# Tuning a nanobody against a DUF1292 domain-containing protein

A phenylalanine projects from a β-strand of this DUF1292 domain-containing protein, and the starting nanobody gathers three aromatic side chains around it. From there the site extends across neighboring strands to a loop and an acidic helix.

Target sequence: MSVSIKEAAMRRDEEGSYVGKTVFELEGHKAGYEINFFSKKGKDWDYSLSFADEPGSEELFLELDARLEEDDELFDLLLDAALDAEQA

Starting nanobody: EVQLVESGGGQVETGGSLRLSCQASGSDFSKYNMAWFRQRPGKEREFVATITYIGDIATYGSSVKGRFTISRDNAKSTVYLQMNSLKPEDTAVYYCYAVWDLDDSWGQGTQVTVSS

Backbone model:
């Protein structure tokens, strides 16, 4: 599955907590996605997936969300894009 | 900056139901993805449910799927967690979370206790 990164950003607060995002497209998916990342210390990450601009297929959204839980390579690719874009 | 206040926690018997609410203020609620997390005694914080701002798509943690339902009411700036068929292992502090772009916020938490 080919991934196209459109935008990425990461911010830290005074306590060192992270919040970031990666906006991306996937081959075979008409809707674009945004994934938000958050972590208190940069070790354990949680995420929130959304459509980037307009709603797409709910079935494909749910399949992607499930894949993010299981596919460390995809998750890390998206997270690394945000970490590499850190503004701090 | 969005501010979040949870309510609706309390004590309930096994098999019972509770509905948690999280009211947002200080920013446009309708642009945030909303989520519930929980921290069970002696455990790390864990994902419970999320609902997107585009498409209102809900996803759930495996331990609550089929029993919990997340919903949102943008007119009231509120997200809900309907918890049915509660079990003792659902005992936790439940936290509301909101994120949009690089802006996020956590609530202070509300205690849910499920007795045998």
């Amino acid at each position: 599955m080919s991934v196209s990164i459109k935008e990425a950003a990461m911010r830290r607060d005074e306590e060192g907590s992270y919040v970031g995002k990666t906006v991306f497209e996937l081959e075979g998916h008409k809707a674009g996605y945004e994934i938000n990342f958050f972590s208190k210390k940069g070790k354990d990450w949680d995420y929130s997936l959304s459509f980037a601009d307009e709603p797409g297929s709910e079935e494909l959204f749910l399949e992607l969300d499930a894949r993010l839980e299981e596919d460390d390579e995809l998750f890390d690719l998206l997270l690394d894009a945000a970490l590499d874009a850190e503004q701090a | 900056e969005v501010q979040l206040v949870e309510s609706g926690g309390g004590q309930v018997e096994t098999g019972g139901s509770l509905r948690l609410s999280c009211q947002a203020s200080g920013s446009d609620f309708s642009k945030y993805n909303m989520a519930w997390f929980r921290q069970r005694p002696g455990k790390e914080r864990e994902f419970v449910a999320t609902i997107t701002y585009i498409g209102d798509i809900a996803t759930y943690g495996s331990s609550v799927k089929g029993r919990f339902t997340i919903s949102r009411d943008n007119a009231k700036s509120t997200v809900y967690l309907q918890m049915n068929s509660l079990k003792p292992e659902d005992t936790a502090v439940y936290y509301c979370y909101a994120v949009w772009d690089l802006d996020d916020s956590w609530g202070q938490g509300t205690q849910v206790t499920v007795s045998s």

Every structure here is a model, and every verdict rests on computation rather than measured affinity. Residues are numbered sequentially along each chain, not by an antibody scheme. Mutations are always in the nanobody, and each mutant is compared with the parent sequence, the best design up to that point.

## T52M and Y97W

With T52M and Y97W, the nanobody is predicted to bind worse. In CDR2, methionine keeps threonine's contacts with target S50 and F61 and adds F51. In CDR3, tryptophan meets target F38 as tyrosine did, but the nanobody's F37 loses touch with that ring. The bulkier tryptophan may crowd its neighbor, though either mutation could be responsible.

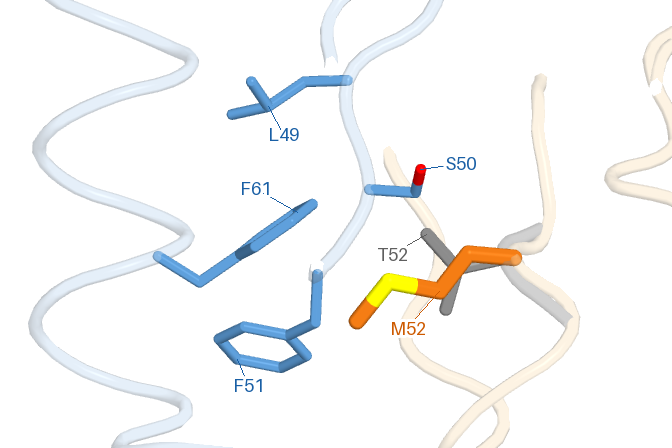
T52M beside target L49, S50, F51 and F61, with the old side chain gray, the new one orange and target residues blue. Throughout, dashed lines are the polar contacts of just the one model drawn; the text goes by what most predictions agree on, which may be fewer bonds.

## N33D and I57Q

The mutant carrying N33D and I57Q is predicted to bind far worse, and the model cannot place it reliably. In the parent, N33 of CDR1 hydrogen-bonds to target S48, while I57 of CDR2 lies against target F51, E58, F61 and L62. Aspartate cannot donate a hydrogen bond, and glutamine brings a polar amide to a largely hydrophobic patch. Either could be costly.

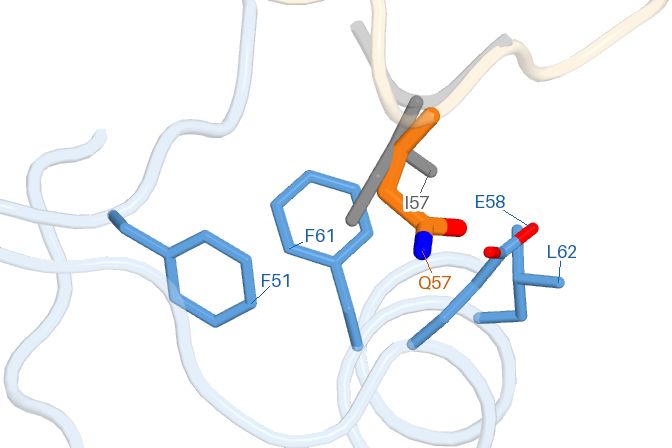
I57Q, overlaid on the parent's pose, near target F51, E58, F61 and L62.

## T59L and V99I

Together, T59L and V99I give better predicted binding. In CDR2, leucine retains threonine's contact with target D65 and reaches L62 on the same helix. In CDR3, isoleucine rests on target N36, as valine did. Nanobody T52 and I57 lose contact with target S50 and L62, respectively. Extra nonpolar surface plausibly helps, but the credit cannot be divided. Both mutations enter the parent sequence.

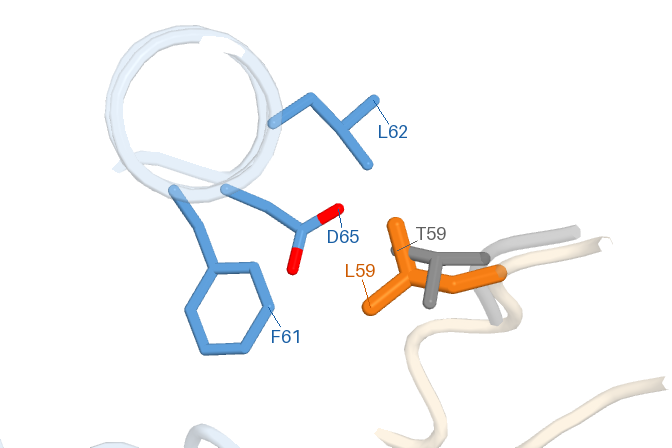
T59L alongside target F61, L62 and D65.

## I57Y and L102A

Combining I57Y with L102A makes predicted binding much worse, leaving no trustworthy pose. The parent's I57 sits against target F51, E58 and F61, where tyrosine may be too large. L102 in CDR3 covers target A9, R11, V19 and G20 and makes a backbone hydrogen bond to R11. Alanine could keep that bond but would cover much less surface.

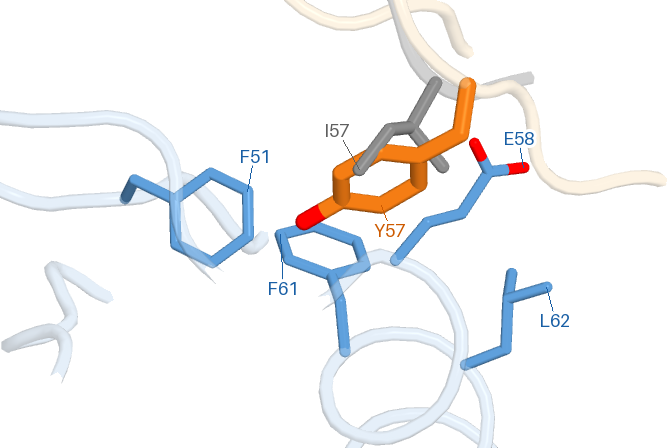
I57Y, overlaid on the parent's pose, with target F51, E58, F61 and L62.

## I99S and L102S

The I99S and L102S mutant is expected to bind far worse. Its placement is uncertain, so only the parent's contacts offer clues. I99 leans on target N36, and L102 on the strands around target R11 and V19. Two small, polar serines probably remove much of CDR3's hydrophobic packing.

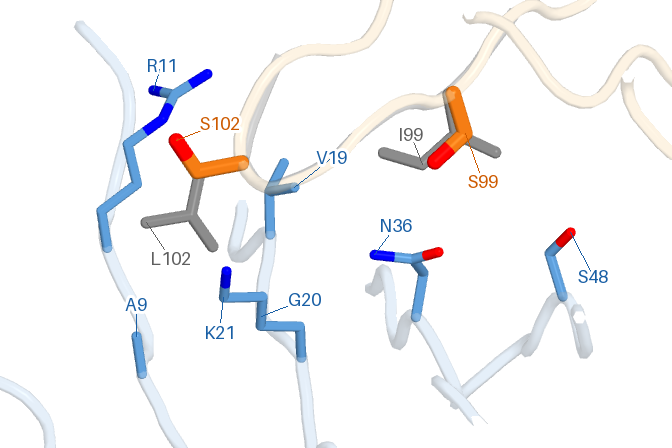
L102S and I99S, overlaid on the parent's pose, among target A9, R11, V19, G20, K21, N36 and S48.

## D101Y

D101Y is predicted to bind much worse. The parent's aspartate, in CDR3, forms a salt bridge with target K21, despite lying near the like-charged target E34. Tyrosine still touches K21, keeps the backbone hydrogen bond to target N36 and adds a hydrogen bond to target E7. The salt bridge disappears, however, as does the contact between nanobody L59 and target L62. A new hydrogen bond appears to be a poor exchange for the charge pair.

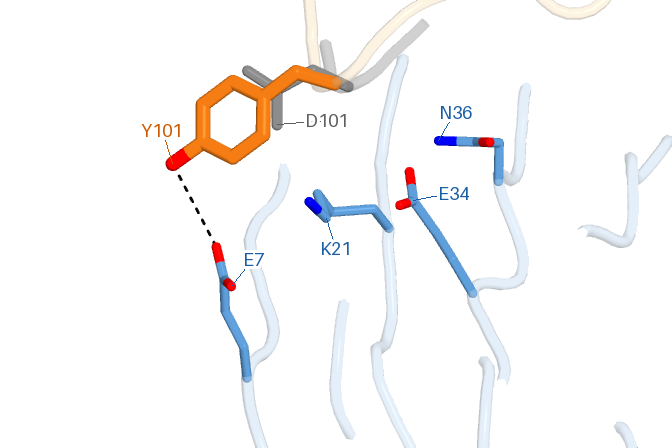
D101Y near target E7, K21, E34 and N36.

## D101L

Predicted binding is also far worse with D101L, which yields no dependable pose. Leucine is close to aspartate in shape but cannot pair with the charge of target K21, suggesting that filling the space is not enough.

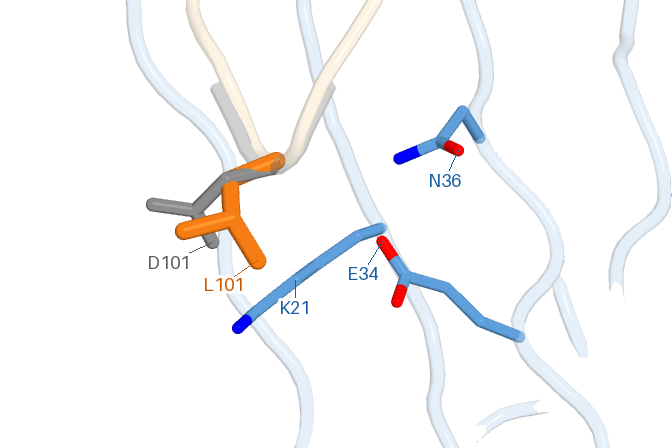
D101L with target K21, E34 and N36.

## N33A and D101N

The pair N33A and D101N is predicted to bind far worse, without a settled position on the target. Alanine cannot make N33's hydrogen bonds to target S48 and the backbone of L49. Asparagine preserves D101's size but lacks the charge for a salt bridge to target K21. Their separate costs are unknown.

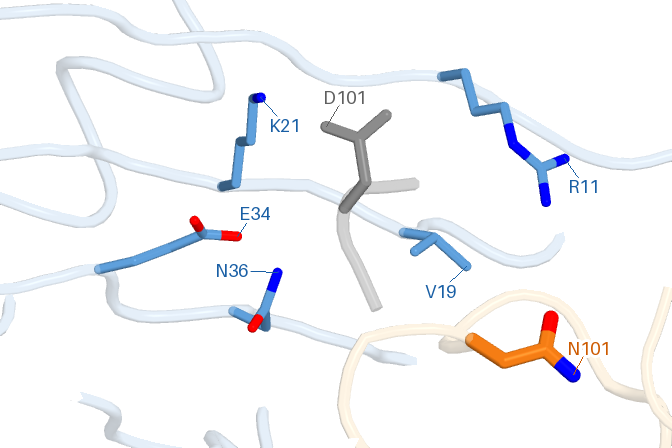
D101N, overlaid on the parent's pose, near target R11, V19, K21, E34 and N36.

## I57L and D104M

With I57L and D104M, modelled binding is much worse and the pose is unreliable. Leucine reshapes the side chain facing target F51, E58 and F61. In CDR3, the parent's D104 touches target V19 and forms a salt bridge with R11, which methionine cannot reproduce.

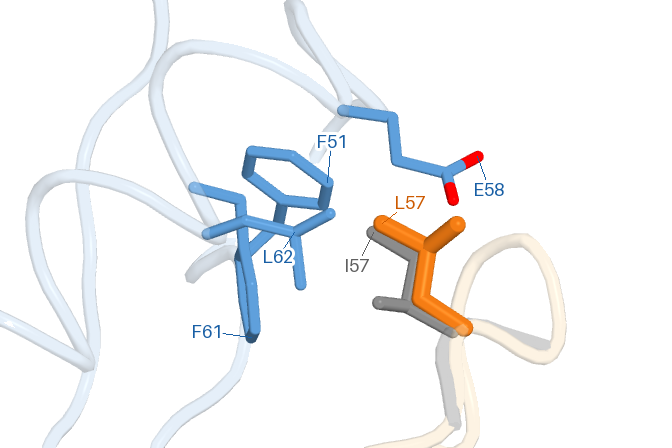
I57L, overlaid on the parent's pose, beside target F51, E58, F61 and L62.

## I57L alone

By itself, I57L is predicted to bind far worse. Leucine touches the same target residues as isoleucine: F51, E58 and F61. Elsewhere, nanobody T52 regains target S50, while N33 loses its hydrogen bond to the target L49 backbone. These small shifts hardly explain so large a drop, though isoleucine's branching near the backbone may matter. Since I57L suffices to cause such a loss, the previous mutant says little about D104M.

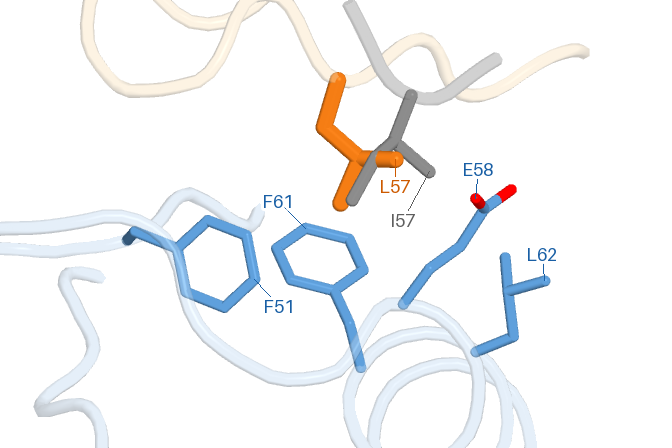
I57L facing target F51, E58, F61 and L62.

## L102N

The single mutation L102N gives far worse predicted binding and no credible pose. Asparagine is roughly leucine's size, but it would place a polar amide against target A9, R11, V19 and G20. Taken with the alanine and serine mutants, this suggests a need for a substantial hydrophobic side chain.

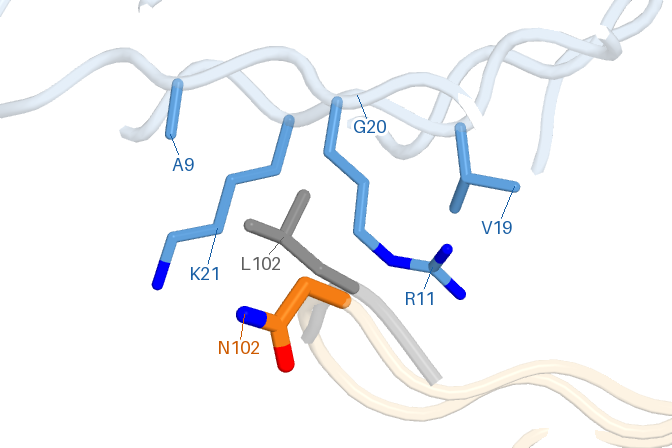
L102N, overlaid on the parent's pose, among target A9, R11, V19, G20 and K21.

## I57L and D101E

Pairing I57L with D101E is predicted to make binding much worse. Leucine again keeps isoleucine's partners. Glutamate preserves the salt bridge to target K21, but approaches the negative target E7 and loses the backbone bond to N36. Nanobody N33 trades its bonds to target S48 and L49 for one to S50, which T52 also touches. Framework R45 loses its salt bridge to target D46. Because I57L is damaging alone, glutamate's own effect remains unclear.

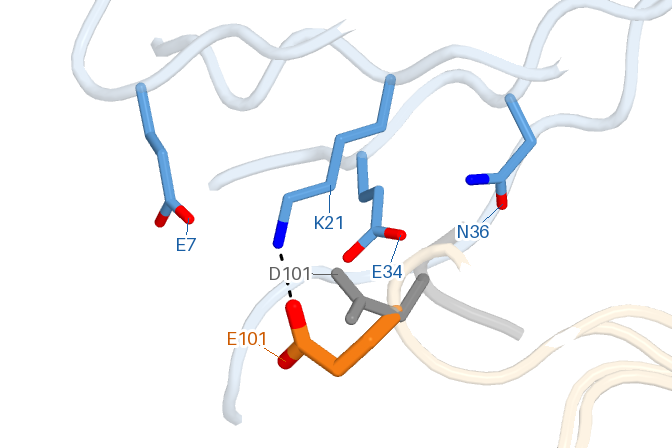
D101E with target E7, K21, E34 and N36.

## Y97H

Y97H is predicted to bind better. Histidine lies against target F38 as tyrosine did, and nanobody I99 now reaches that ring too. The smaller side chain may leave room for closer packing, which would also fit the loss seen in the mutant containing tryptophan. The gain comes even though nanobody D104 loses its salt bridge to target R11. H97 joins the parent sequence.

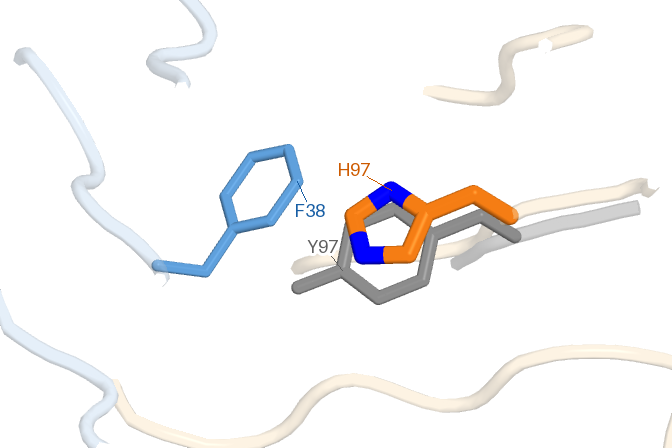
Y97H against target F38.

## D101Y with H97 in place

In the new parent, D101Y is predicted to bind far worse, this time with no reliable pose. D101 still pairs with target K21 in this background, so losing that salt bridge remains a likely cause.

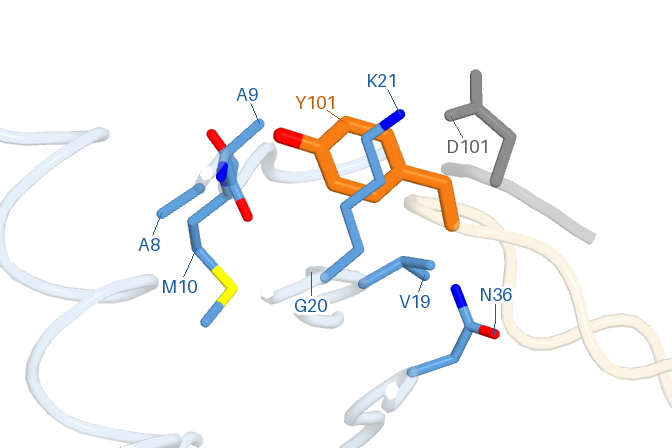
D101Y, overlaid on the parent's pose, near target A8, A9, M10, V19, G20, K21 and N36.

## I99T

Much worse binding is predicted for I99T. Threonine keeps the contact with target F38 but loses N36. Nanobody D101 stops packing against target K21 and no longer sits near E34, while I54 and L59 pick up target E54 and F61, respectively. A smaller, more polar residue may support CDR3 less well, consistent with the serine mutant.

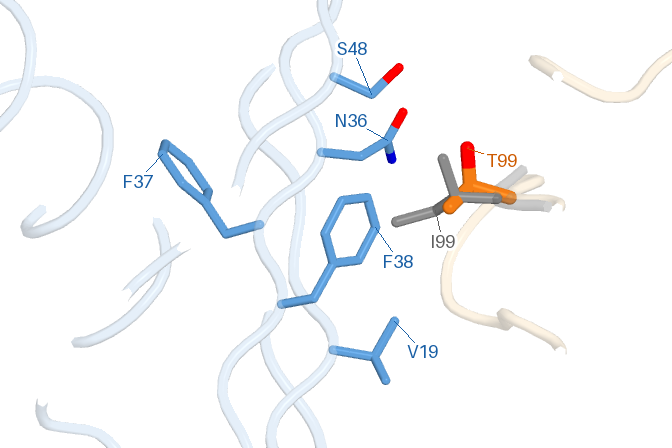
I99T among target V19, N36, F37, F38 and S48.

## Y53R

With Y53R, the nanobody is predicted to bind better. The CDR2 tyrosine simply rested on target S50. Arginine forms a salt bridge with target E34 and hydrogen-bonds to S50 and the backbone of F51 and A52. Nanobody D101 also gains a backbone hydrogen bond to E34. Arginine's long reach and multiple donors seem well matched to these oxygens, and its charge may ease the repulsion between D101 and E34. The mutation is kept.

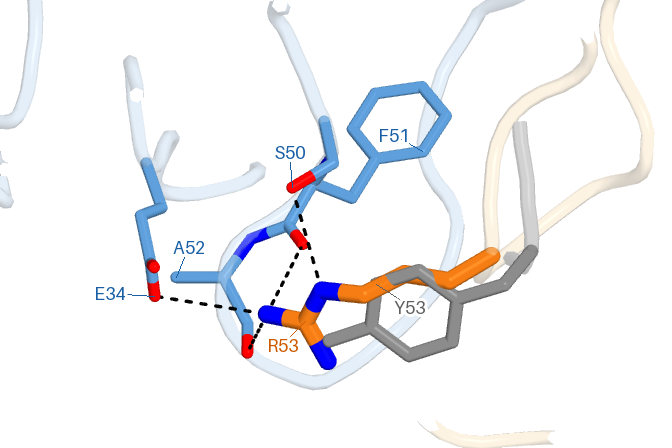
Y53R beside target E34, S50, F51 and A52.

## The resulting design

The best design carries Y53R, T59L, Y97H and V99I. It has a confidently modelled interface and is predicted to bind far better than the starting nanobody.

Final sequence: EVQLVESGGGQVETGGSLRLSCQASGSDFSKYNMAWFRQRPGKEREFVATITRIGDIALYGSSVKGRFTISRDNAKSTVYLQMNSLKPEDTAVYYCHAIWDLDDSWGQGTQVTVSS

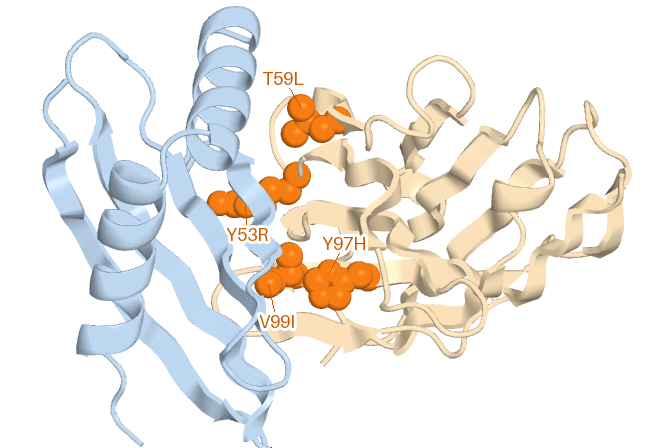
The final complex, with the target pale blue, the nanobody pale orange and side chains that differ from the start as orange spheres.

## What this target wants from a binder

The predictions favor well-fitted hydrophobic packing. Target F38 is enclosed by nanobody F37, H97, I99 and W106, with a compact ring preferred at 97 and isoleucine preferred over threonine at 99. Nanobody L102 covers the strands around target R11 and G20, and I57 fits against target F51 and F61. Leucine at 59 reaches the target helix, although it was introduced only alongside I99.

The predictions also favor complementary charges: aspartate at 101 for target K21, and arginine at 53 for target E34 and nearby backbone oxygens. Nanobody N33 adds hydrogen bonds to target S48 and L49, but was never mutated alone.

The changes to avoid, by these predictions, are neutralizing position 101, putting small or polar residues at 99 or 102, and replacing I57, even with leucine.